# Reading a nanobody interface on transcription elongation factor GreAB

The target is transcription elongation factor GreAB from Myxococcota, and the sequence used here may be one domain of the protein.

Target sequence: MTQAKLDKEALKQALVGLLSAERDTVREAQRATSEGVTHEDNRQESDKDMRSTEASYLARGQAARAQALEEDVNKVRAMALRKFREDSPIGISAVVELVVDGAQERLVWLAPAGGGSELEQAGQLIHVVTPPSPLGRLLLGAHVGDLFDLETPGKSEEIEIRAVQ

The binder is a nanobody (VHH) with this starting sequence: QVQLQESGGGLVQPGGSLRLSCAASGSIEDPYAWGWYRQTPGNQRELVATITFDGVTRYADSLKGRFTISRENAENTVYLQMNSLKPEDTAIYYCKYIELDEDGDVDVYWGQGTQVTVSS

Predicted complex (target, then binder):
């Protein structure tokens, strides 16, 4: 079954929302961790120093993660949404229909960030991939009709690019 | 602004080998990937192989083991080593070159094609 036409602006808003929610969750966790370090610093035993050090590492990691997510949100917001014709090379913002091993259909959206996210529109599941990912590297610049293998540990899948929008 | 020069095609007997090359010149900006495609009359171009600038390769499944894609980044050149050639490999072989633009999207360039004929 040929996939329904998708609303890319709605997909963009959904991905922004997903990434923003994750960012906010990490920020809240980071805030709680930082408050624990600040308020736990009354020295009573040497073991408290070790716990404060571990919490400080966690808080820095959470802050770095939140910043990366903020950058991802900004990349997705700034993404120009393009229309693709059958003869266009696949590029950023393309929604690509793949056929895996001659049978299984999969929808993939090539986006600048948010790889691994799953979105749903009109009852169809859309997998977000980014250019640096294994599949993204094969899709960027490819054409409808290209047939190739995608290899992962213990598995080889035959991929056909069936359609693009 | 980018020009591709293909070479290495020709007539070869079954079981033989050829090495195609394709060099890019002109305003080379942000290289991303190379590809080889082939086409017989009346058929759509089919993918033969691709290689990214950092060396990740992919091949059409039917050609694994016989064809090898490689690149020389310093010379902006891609190669296709074709071994154990069969009559069904007869086709025009096209080089494809891909650059990234400022927005991280693609600019695609095609060569004019080089004929490979496998015949006894």
């Amino acid at each position: 079954m040929t996939q329904a036409k998708l609303d890319k602006e709605a997909l963009k808003q959904a991905l922004v929302g997903l990434l923003s929610a994750e960012r906010d969750t990490v920020r809240e966790a980071q805030r709680a961790t930082s408050e624990g370090v600040t308020h736990e610093d009354n020295r009573q035993e040497s073991d408290k120093d070790m716990r404060s050090t571990e919490a400080s590492y966690l808080a820095r990691g959470q802050a770095a993660r939140a910043q990366a997510l903020e950058e991802d949100v900004n990349k997705v917001r700034a993404m120009a949404l393009r229309k693709f014709r059958e003869d266009s090379p696949i590029g950023i913002s393309a929604v690509v229909e793949l056929v895996v091993d001659g049978a299984q259909e999969r929808l993939v959206w090539l986006a600048p960030a948010g790889g691994g996210s799953e979105l749903e529109q009109a009852g169809q599941l859309i997998h977000v991939v980014t250019p640096p990912s294994p599949l993204g590297r094969l899709l960027l610049g490819a054409h409808v009709g290209d047939l190739f293998d995608l290899e992962t540990p213990g598995k080889s899948e035959e991929i056909e690019i069936r359609a693009v929008q | 602004q980018v020009q591709l020069q293909e070479s290495g095609g020709g007539l070869v007997q079954p079981g033989g080998s050829l090495r195609l090359s394709c060099a890019a010149s002109g305003s080379i900006e942000d290289p991303y990937a190379w590809g080889w495609y082939r086409q017989t009359p009346g058929n759509q171009r089919e993918l033969v192989a691709t290689i990214t600038f950092d060396g990740v390769t992919r091949y059409a499944d039917s050609l694994k083991g016989r064809f090898t894609i490689s690149r020389e980044n310093a010379e902006n050149t891609v190669y296709l080593q074709m071994n154990s050639l069969k009559p069904e490999d007869t086709a025009i072989y096209y080089c494809k070159y891909i650059e990234l633009d400022e927005d991280g999207d693609v600019d695609v360039y095609w060569g004019q094609g080089t004929q490979v004929t496998v015949s006894s």

The target's site spans helix residues R137 and L138, the strand stretch D146 to D149, strand residues E151, S156 and E158, and loops bearing P89, I90, I92, P131, P132 and L140 to V144. Numbering runs sequentially along each chain and follows no antibody scheme.

All structures and binding effects here are computed, not measured, and may be mistaken. Each mutant is made from the working design, the best one so far, and compared with it.

## 1. Y32H

How would Y32H in CDR1 change the binder's engagement with the target?

It is predicted to weaken engagement sharply. The tyrosine lies against target L140, whereas the histidine mutant cannot be placed on the target with confidence. Histidine is smaller and more polar, so it probably makes a poorer partner for leucine. The working design keeps Y32.

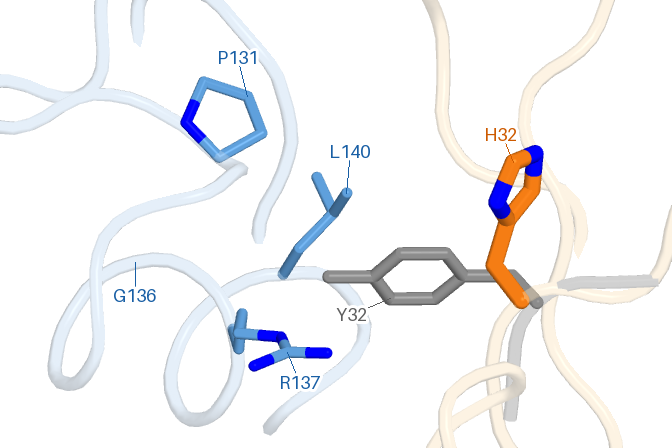
Y32H overlaid on the earlier design's pose near target P131, G136, R137 and L140, with the old side chain gray, the new one orange and target residues blue. Each close-up shows one of several predicted models, with close polar atoms joined by dashes; the text goes by what most predictions agree on, which may be fewer bonds.

## 2. T52L

How does T52L in CDR2 affect binding?

It boosts predicted binding. Threonine only grazes target R137, while leucine rests against it. Arginine has a hydrocarbon stem beneath its charged tip, which a longer nonpolar neighbor can plausibly cover. The gain comes despite the loss of a salt bridge between binder K64 and target D149. L52 joins the working design.

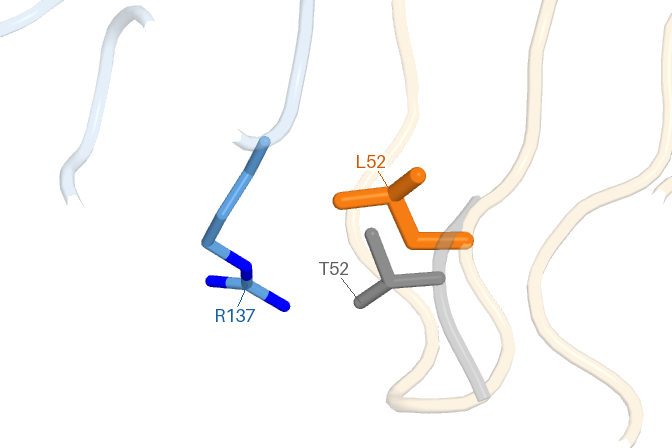
T52L beside target R137.

## 3. R58D

Does R58D in CDR2 help, hurt or make no difference?

It hurts badly in the prediction. The arginine leans on target L138 and hydrogen-bonds to the backbone of target D149; with aspartate, no reliable binding arrangement emerges. A likely cause is the negative charge placed near the target's acidic D149 and E151 and nonpolar L138 and F148. The mutation is dropped.

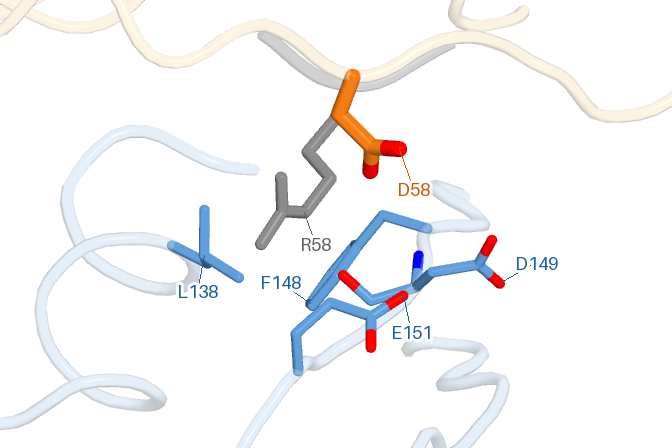
R58D overlaid on the earlier design's pose near target L138, F148, D149 and E151.

## 4. L100A and G104Y

What would L100A and G104Y, both in CDR3, do to engagement?

Together they are predicted to strengthen it. Position 100 only brushes target L140, before and after. At 104, glycine scarcely reaches target I92 and L140, but tyrosine covers both, along with target P131 and P132. Binder D105 meanwhile loses its contacts with target G91 and I92.

A flat ring suits this nonpolar patch and is the likelier source of the gain, though this mutant cannot separate the mutations. Both enter the working design.

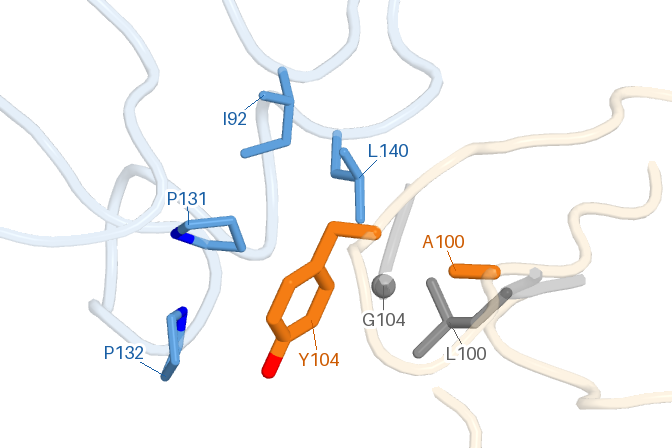
G104Y and L100A with target I92, P131, P132 and L140.

## 5. Y32G

What does Y32G do to binding?

It severely erodes predicted binding. In the working design, Y32 now hydrogen-bonds to the backbone of target R137 as well as touching target L140. Glycine removes the side chain and may loosen CDR1, and the mutant finds no convincing placement. As with histidine, the result suggests a need for a large, mostly nonpolar ring. Y32 stays.

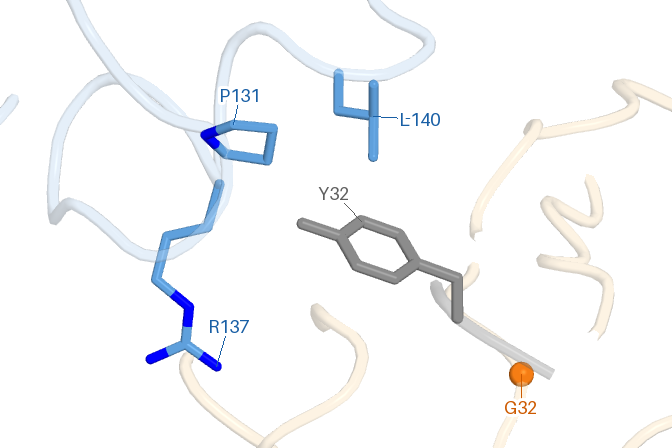
Y32G overlaid on the earlier design's pose near target P131, R137 and L140.

## 6. I98A and Y104L

Are I98A and Y104L in CDR3 helpful, harmful or neutral as a pair?

The pair is predicted to be harmful. Binder I98 sits against target G141, where alanine makes no lasting contact. Leucine at 104 keeps target I92, P131 and L140 but misses P132. New contacts from binder V106 to target P89 and G141, and from binder V108 to target H143, do not compensate. Both mutations reduce nonpolar coverage, so either or both could be responsible. Neither is kept.

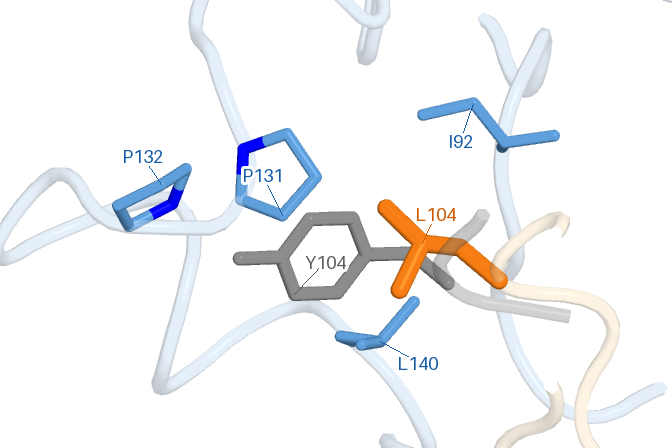
Y104L with target I92, P131, P132 and L140.

## 7. R58A

How would R58A change engagement with the target?

It strengthens modelled engagement. In the working design, the arginine's remaining contact is with target L138. Alanine touches both L138 and target F148, and neighboring binder Y59 gains a backbone-to-backbone hydrogen bond with target D149.

A small side chain probably lets the two backbones approach. Aspartate is short too, but brings a charge that this spot appears to reject. The working design takes A58.

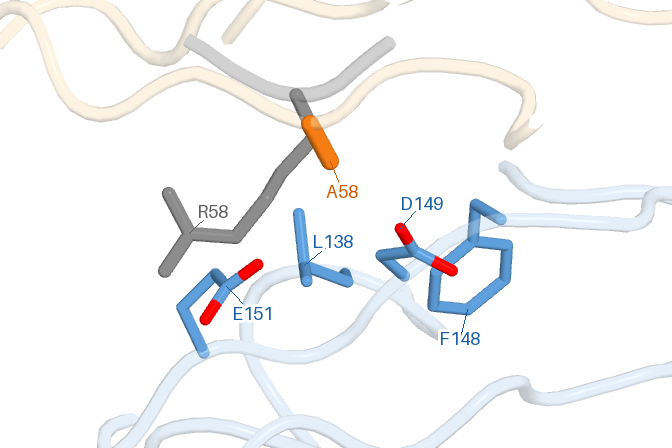
R58A with target L138, F148, D149 and E151.

## 8. Y104W

What is the effect of Y104W on binding?

Predicted binding stays about as it is. Tryptophan covers the same target residues as tyrosine: I92, P131, P132 and L140. The patch seems to accept a larger ring without rewarding it, and Y104 remains.

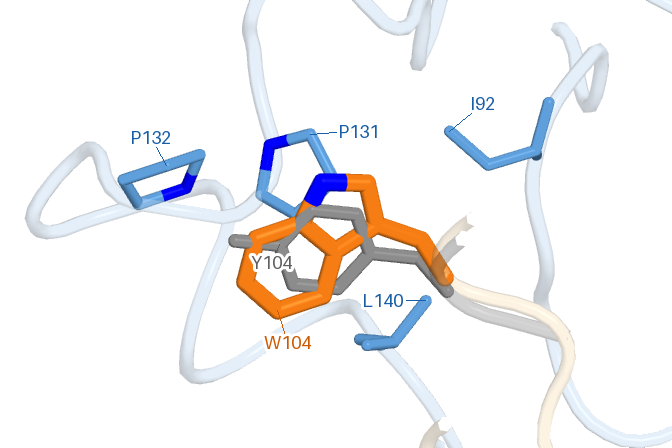
Y104W with target I92, P131, P132 and L140.

## 9. Y32F and Y104F

How do Y32F and Y104F rate together: helpful, harmful or neutral?

They are roughly neutral in the prediction. Each removes a hydroxyl and keeps the ring. F32 gives up the hydrogen bond to the backbone of target R137 but lies against that residue and target L140. F104 retains target P131, P132 and L140 while losing I92. The rings appear to matter more than the hydroxyls, and the working design keeps both tyrosines.

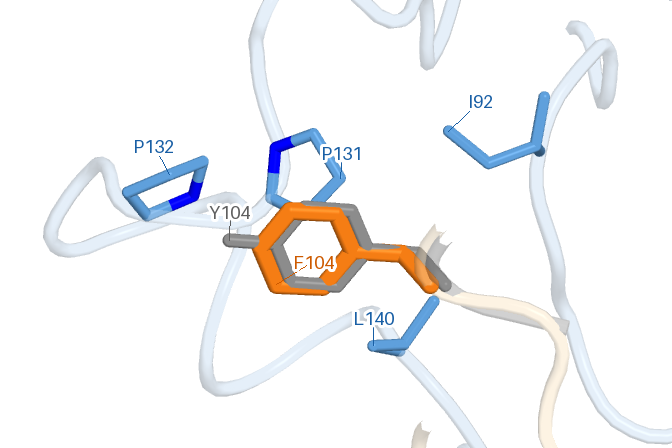
Y104F with target I92, P131, P132 and L140.

## 10. L52W and Y59M

How would L52W and Y59M in CDR2 alter engagement?

They leave predicted engagement essentially unchanged. Tryptophan adds target L138 to leucine's contact with R137, while methionine lacks the backbone hydrogen bond that Y59 makes to target D149.

Elsewhere, binder Q44 gains a hydrogen bond to target E160, and binder R45 and L47 form backbone hydrogen bonds with target L147. Binder Y32 loses its bond to target R137, and binder Y37 leaves target D146. Gains and losses seem to cancel, and neither mutation is adopted.

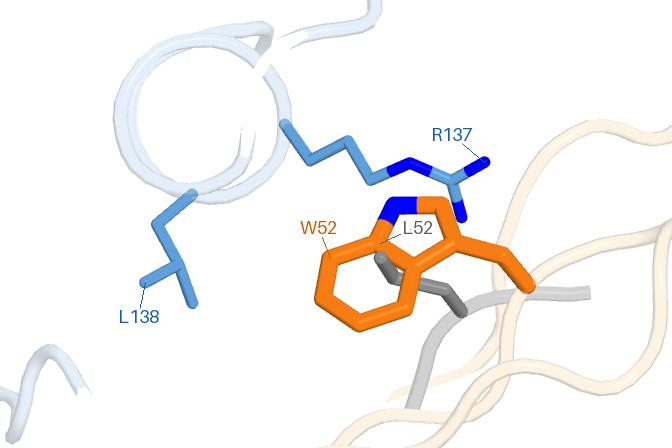
L52W beside target R137 and L138.

## 11. E29F and P31L

Briefly, how do E29F and P31L in CDR1 change binding?

Expected binding hardly moves. Neither position holds a steady contact with the target before or after, although nearby binder Y32 gains packing against target R137. Added hydrophobic surface presumably offers little without a partner to bury it against. The working design is unchanged.

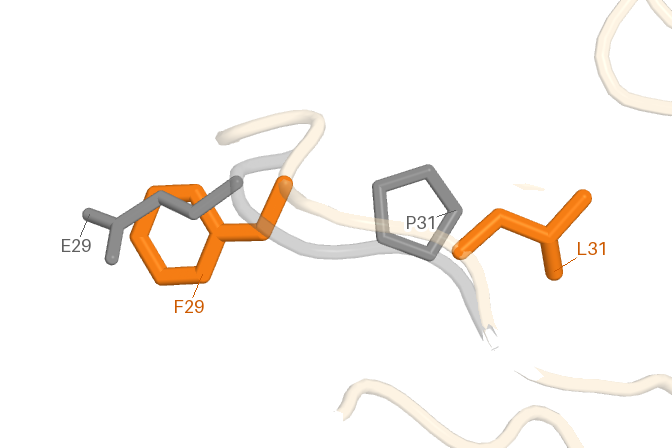
E29F and P31L, with no target residue close enough to be drawn.

## 12. I98V

Does I98V help, hurt or make no difference?

It makes no clear difference to the prediction. Valine is one carbon shorter than isoleucine and only skims target G141, so a looser fit here seems tolerable. This does not settle whether the deeper cut to alanine is costly by itself. I98 stays.

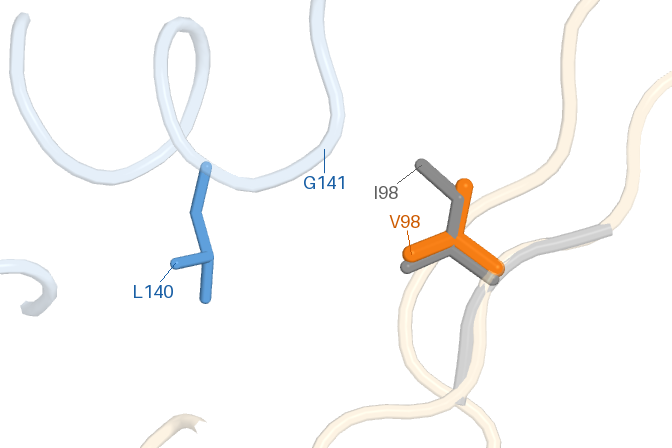
I98V near target L140 and G141.

## 13. V56Q

What would V56Q in CDR2 do to engagement?

Modelled engagement remains about level. Valine is at the edge of contact with target R137, and glutamine forms a hydrogen bond to it. Such a bond may merely replace one with water, which would explain the lack of benefit. V56 is retained.

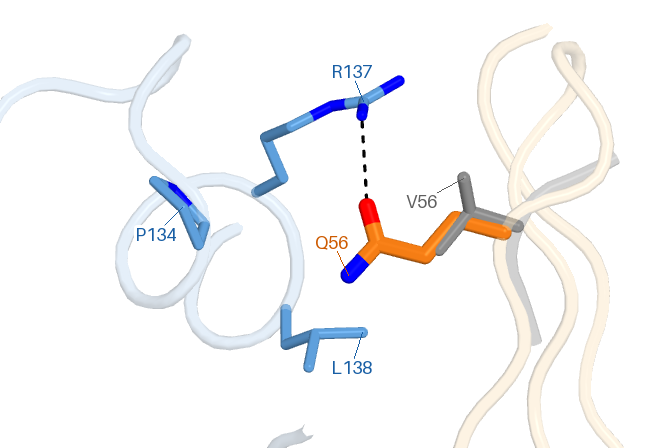
V56Q near target P134, R137 and L138.

## 14. I98L

How does I98L affect binding?

It leaves predicted binding much the same. Leucine rests on target G141 just as isoleucine does. Taken with the valine result, this suggests that the exact branching of the nonpolar side chain matters little. The working design keeps I98.

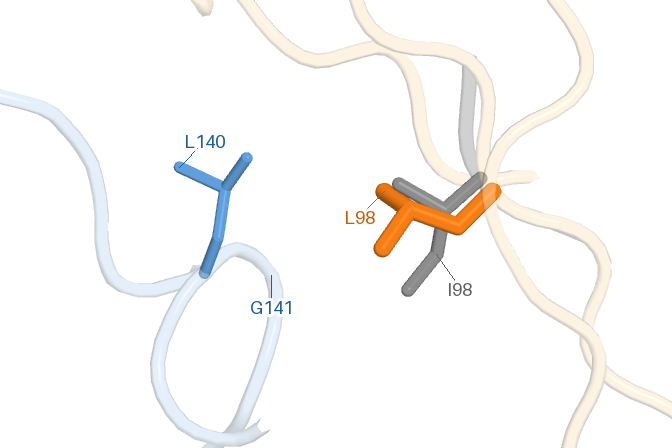
I98L near target L140 and G141.

## 15. L52F and Y59A

Is the combination of L52F and Y59A helpful, harmful or neutral?

It is predicted to be about neutral. Phenylalanine reaches target L138 as well as R137, while A59 loses the backbone hydrogen bond and only grazes target D149. Binder Y32 shifts its hydrogen bond from the backbone of target R137 to that of P131, and packs against R137. Binder Q44 bonds to target E160, but binder Y37 parts from target D146. Again the contacts appear to be traded, and neither mutation is carried forward.

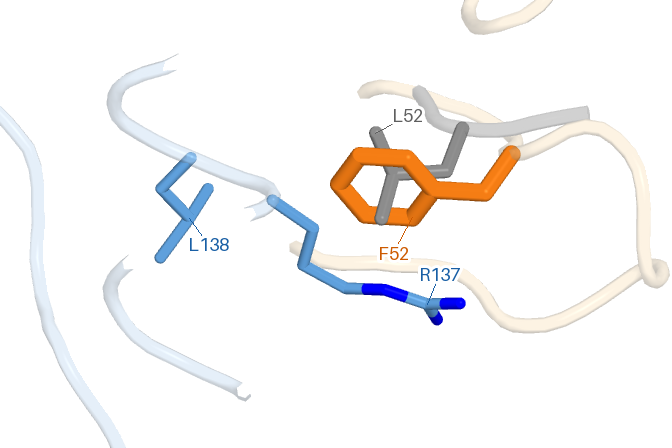
L52F beside target R137 and L138.

## 16. A100L

How would A100L, which restores the starting residue, change engagement?

Predicted engagement is about the same. Leucine presses on target L140, which alanine hardly reaches. However, binder Y104 loses target P132 and L140, and binder V106 loses L140 too, as though these side chains compete for one surface. Since undoing L100A costs nothing evident, G104Y probably accounts for the gain in mutant 4. A100 stays.

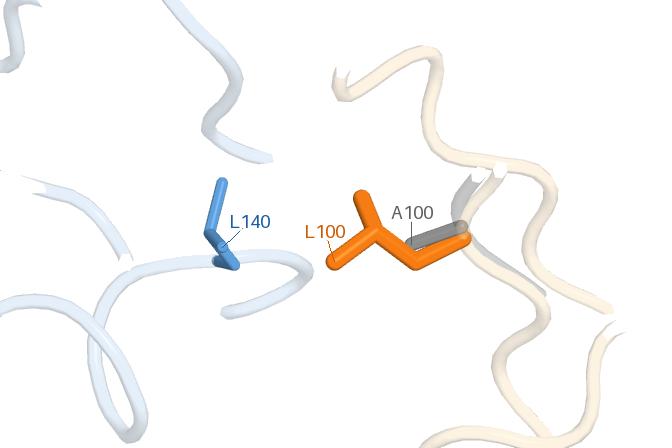
A100L beside target L140.

## 17. L52W

What does L52W alone do to binding?

It leaves computed binding roughly where it is. Tryptophan again spans target R137 and L138. Binder Q44 gains packing and a hydrogen bond with target E160, and binder R45 forms a salt bridge with target D146. In exchange, binder Y37 loses D146 and binder Y32 loses its bond to target R137.

Those losses accompany every ring tried at 52, even with Y59 intact, so the extra bulk probably shifts the binder without improving its fit. L52 remains.

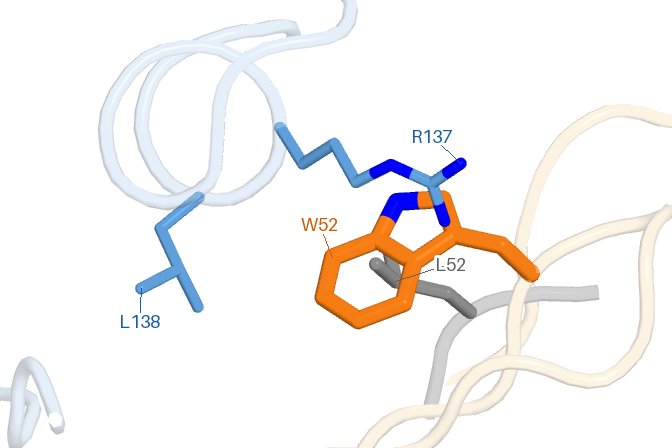
L52W with target R137 and L138.

## 18. A58V

Does A58V help, hurt or make no difference?

It hurts predicted binding. Valine keeps target L138 but loses F148, and the backbone hydrogen bond between binder Y59 and target D149 disappears. These are the very contacts that alanine brings in mutant 7. Valine branches close to the backbone and likely holds the chains apart, so being nonpolar is not enough here. A58 is kept.

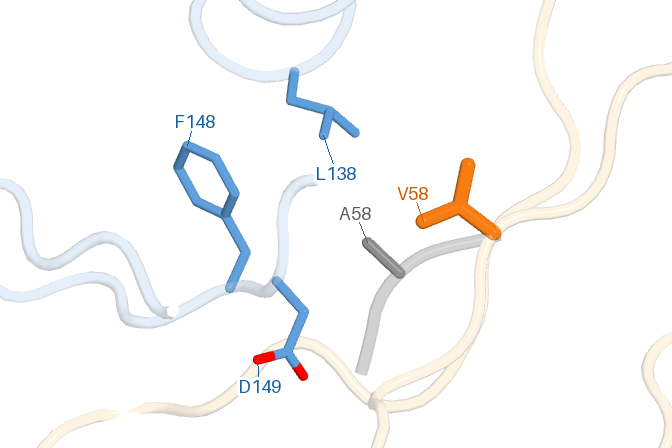
A58V with target L138, F148 and D149.

## The resulting design

The best design is mutant 7, which carries T52L, R58A, L100A and G104Y. It is predicted to bind far better than the starting nanobody, with a confidently modelled interface.

Final sequence: QVQLQESGGGLVQPGGSLRLSCAASGSIEDPYAWGWYRQTPGNQRELVATILFDGVTAYADSLKGRFTISRENAENTVYLQMNSLKPEDTAIYYCKYIEADEDYDVDVYWGQGTQVTVSS

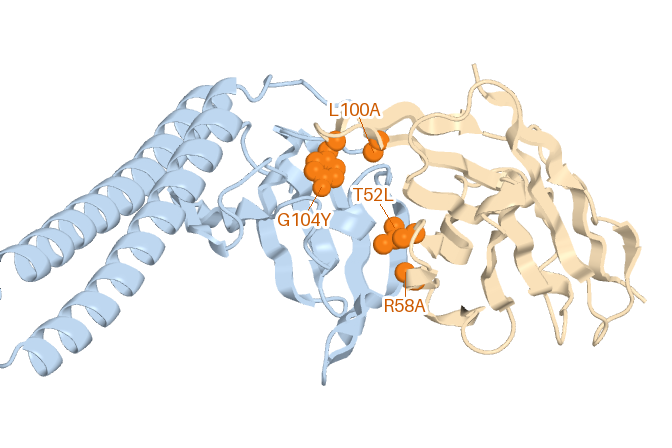
The whole final complex, with the target pale blue, the binder pale orange and the side chains that differ from the start as orange spheres.

## What this target wants from a binder

The predictions favor aromatic rings on either side of target L140. Binder position 32 takes tyrosine or phenylalanine, while position 104 takes either of these or tryptophan over the patch around target P131 and P132. Leucine at 52 suits target R137, and larger rings add no benefit. Alanine at 58 fits against target L138 and F148 and appears to allow backbone pairing with D149. Isoleucine, leucine or valine serves at 98, near target G141.

Other modelled contacts involve positions never mutated, so their importance is untested. Binder D54 forms a salt bridge with target R137, and binder K64 with target D149 and E151. Binder Y37 and L47 meet target D146, with L47 also on F148. Binder K96 bonds to the backbone of target G141, binder V106 and V108 touch target L140 and P89 respectively, and binder W110 lies on target H143.

The predictions argue against histidine or glycine at binder position 32, against aspartate, valine or a return to arginine at 58, and against shrinking 98 and 104 together. They show no reward for glutamine at 56 or for hydrophobic residues at 29 and 31, away from the target. Overall, they favor nonpolar side chains sized to the space available, with broad rings over the open patches and a small residue where the backbones meet.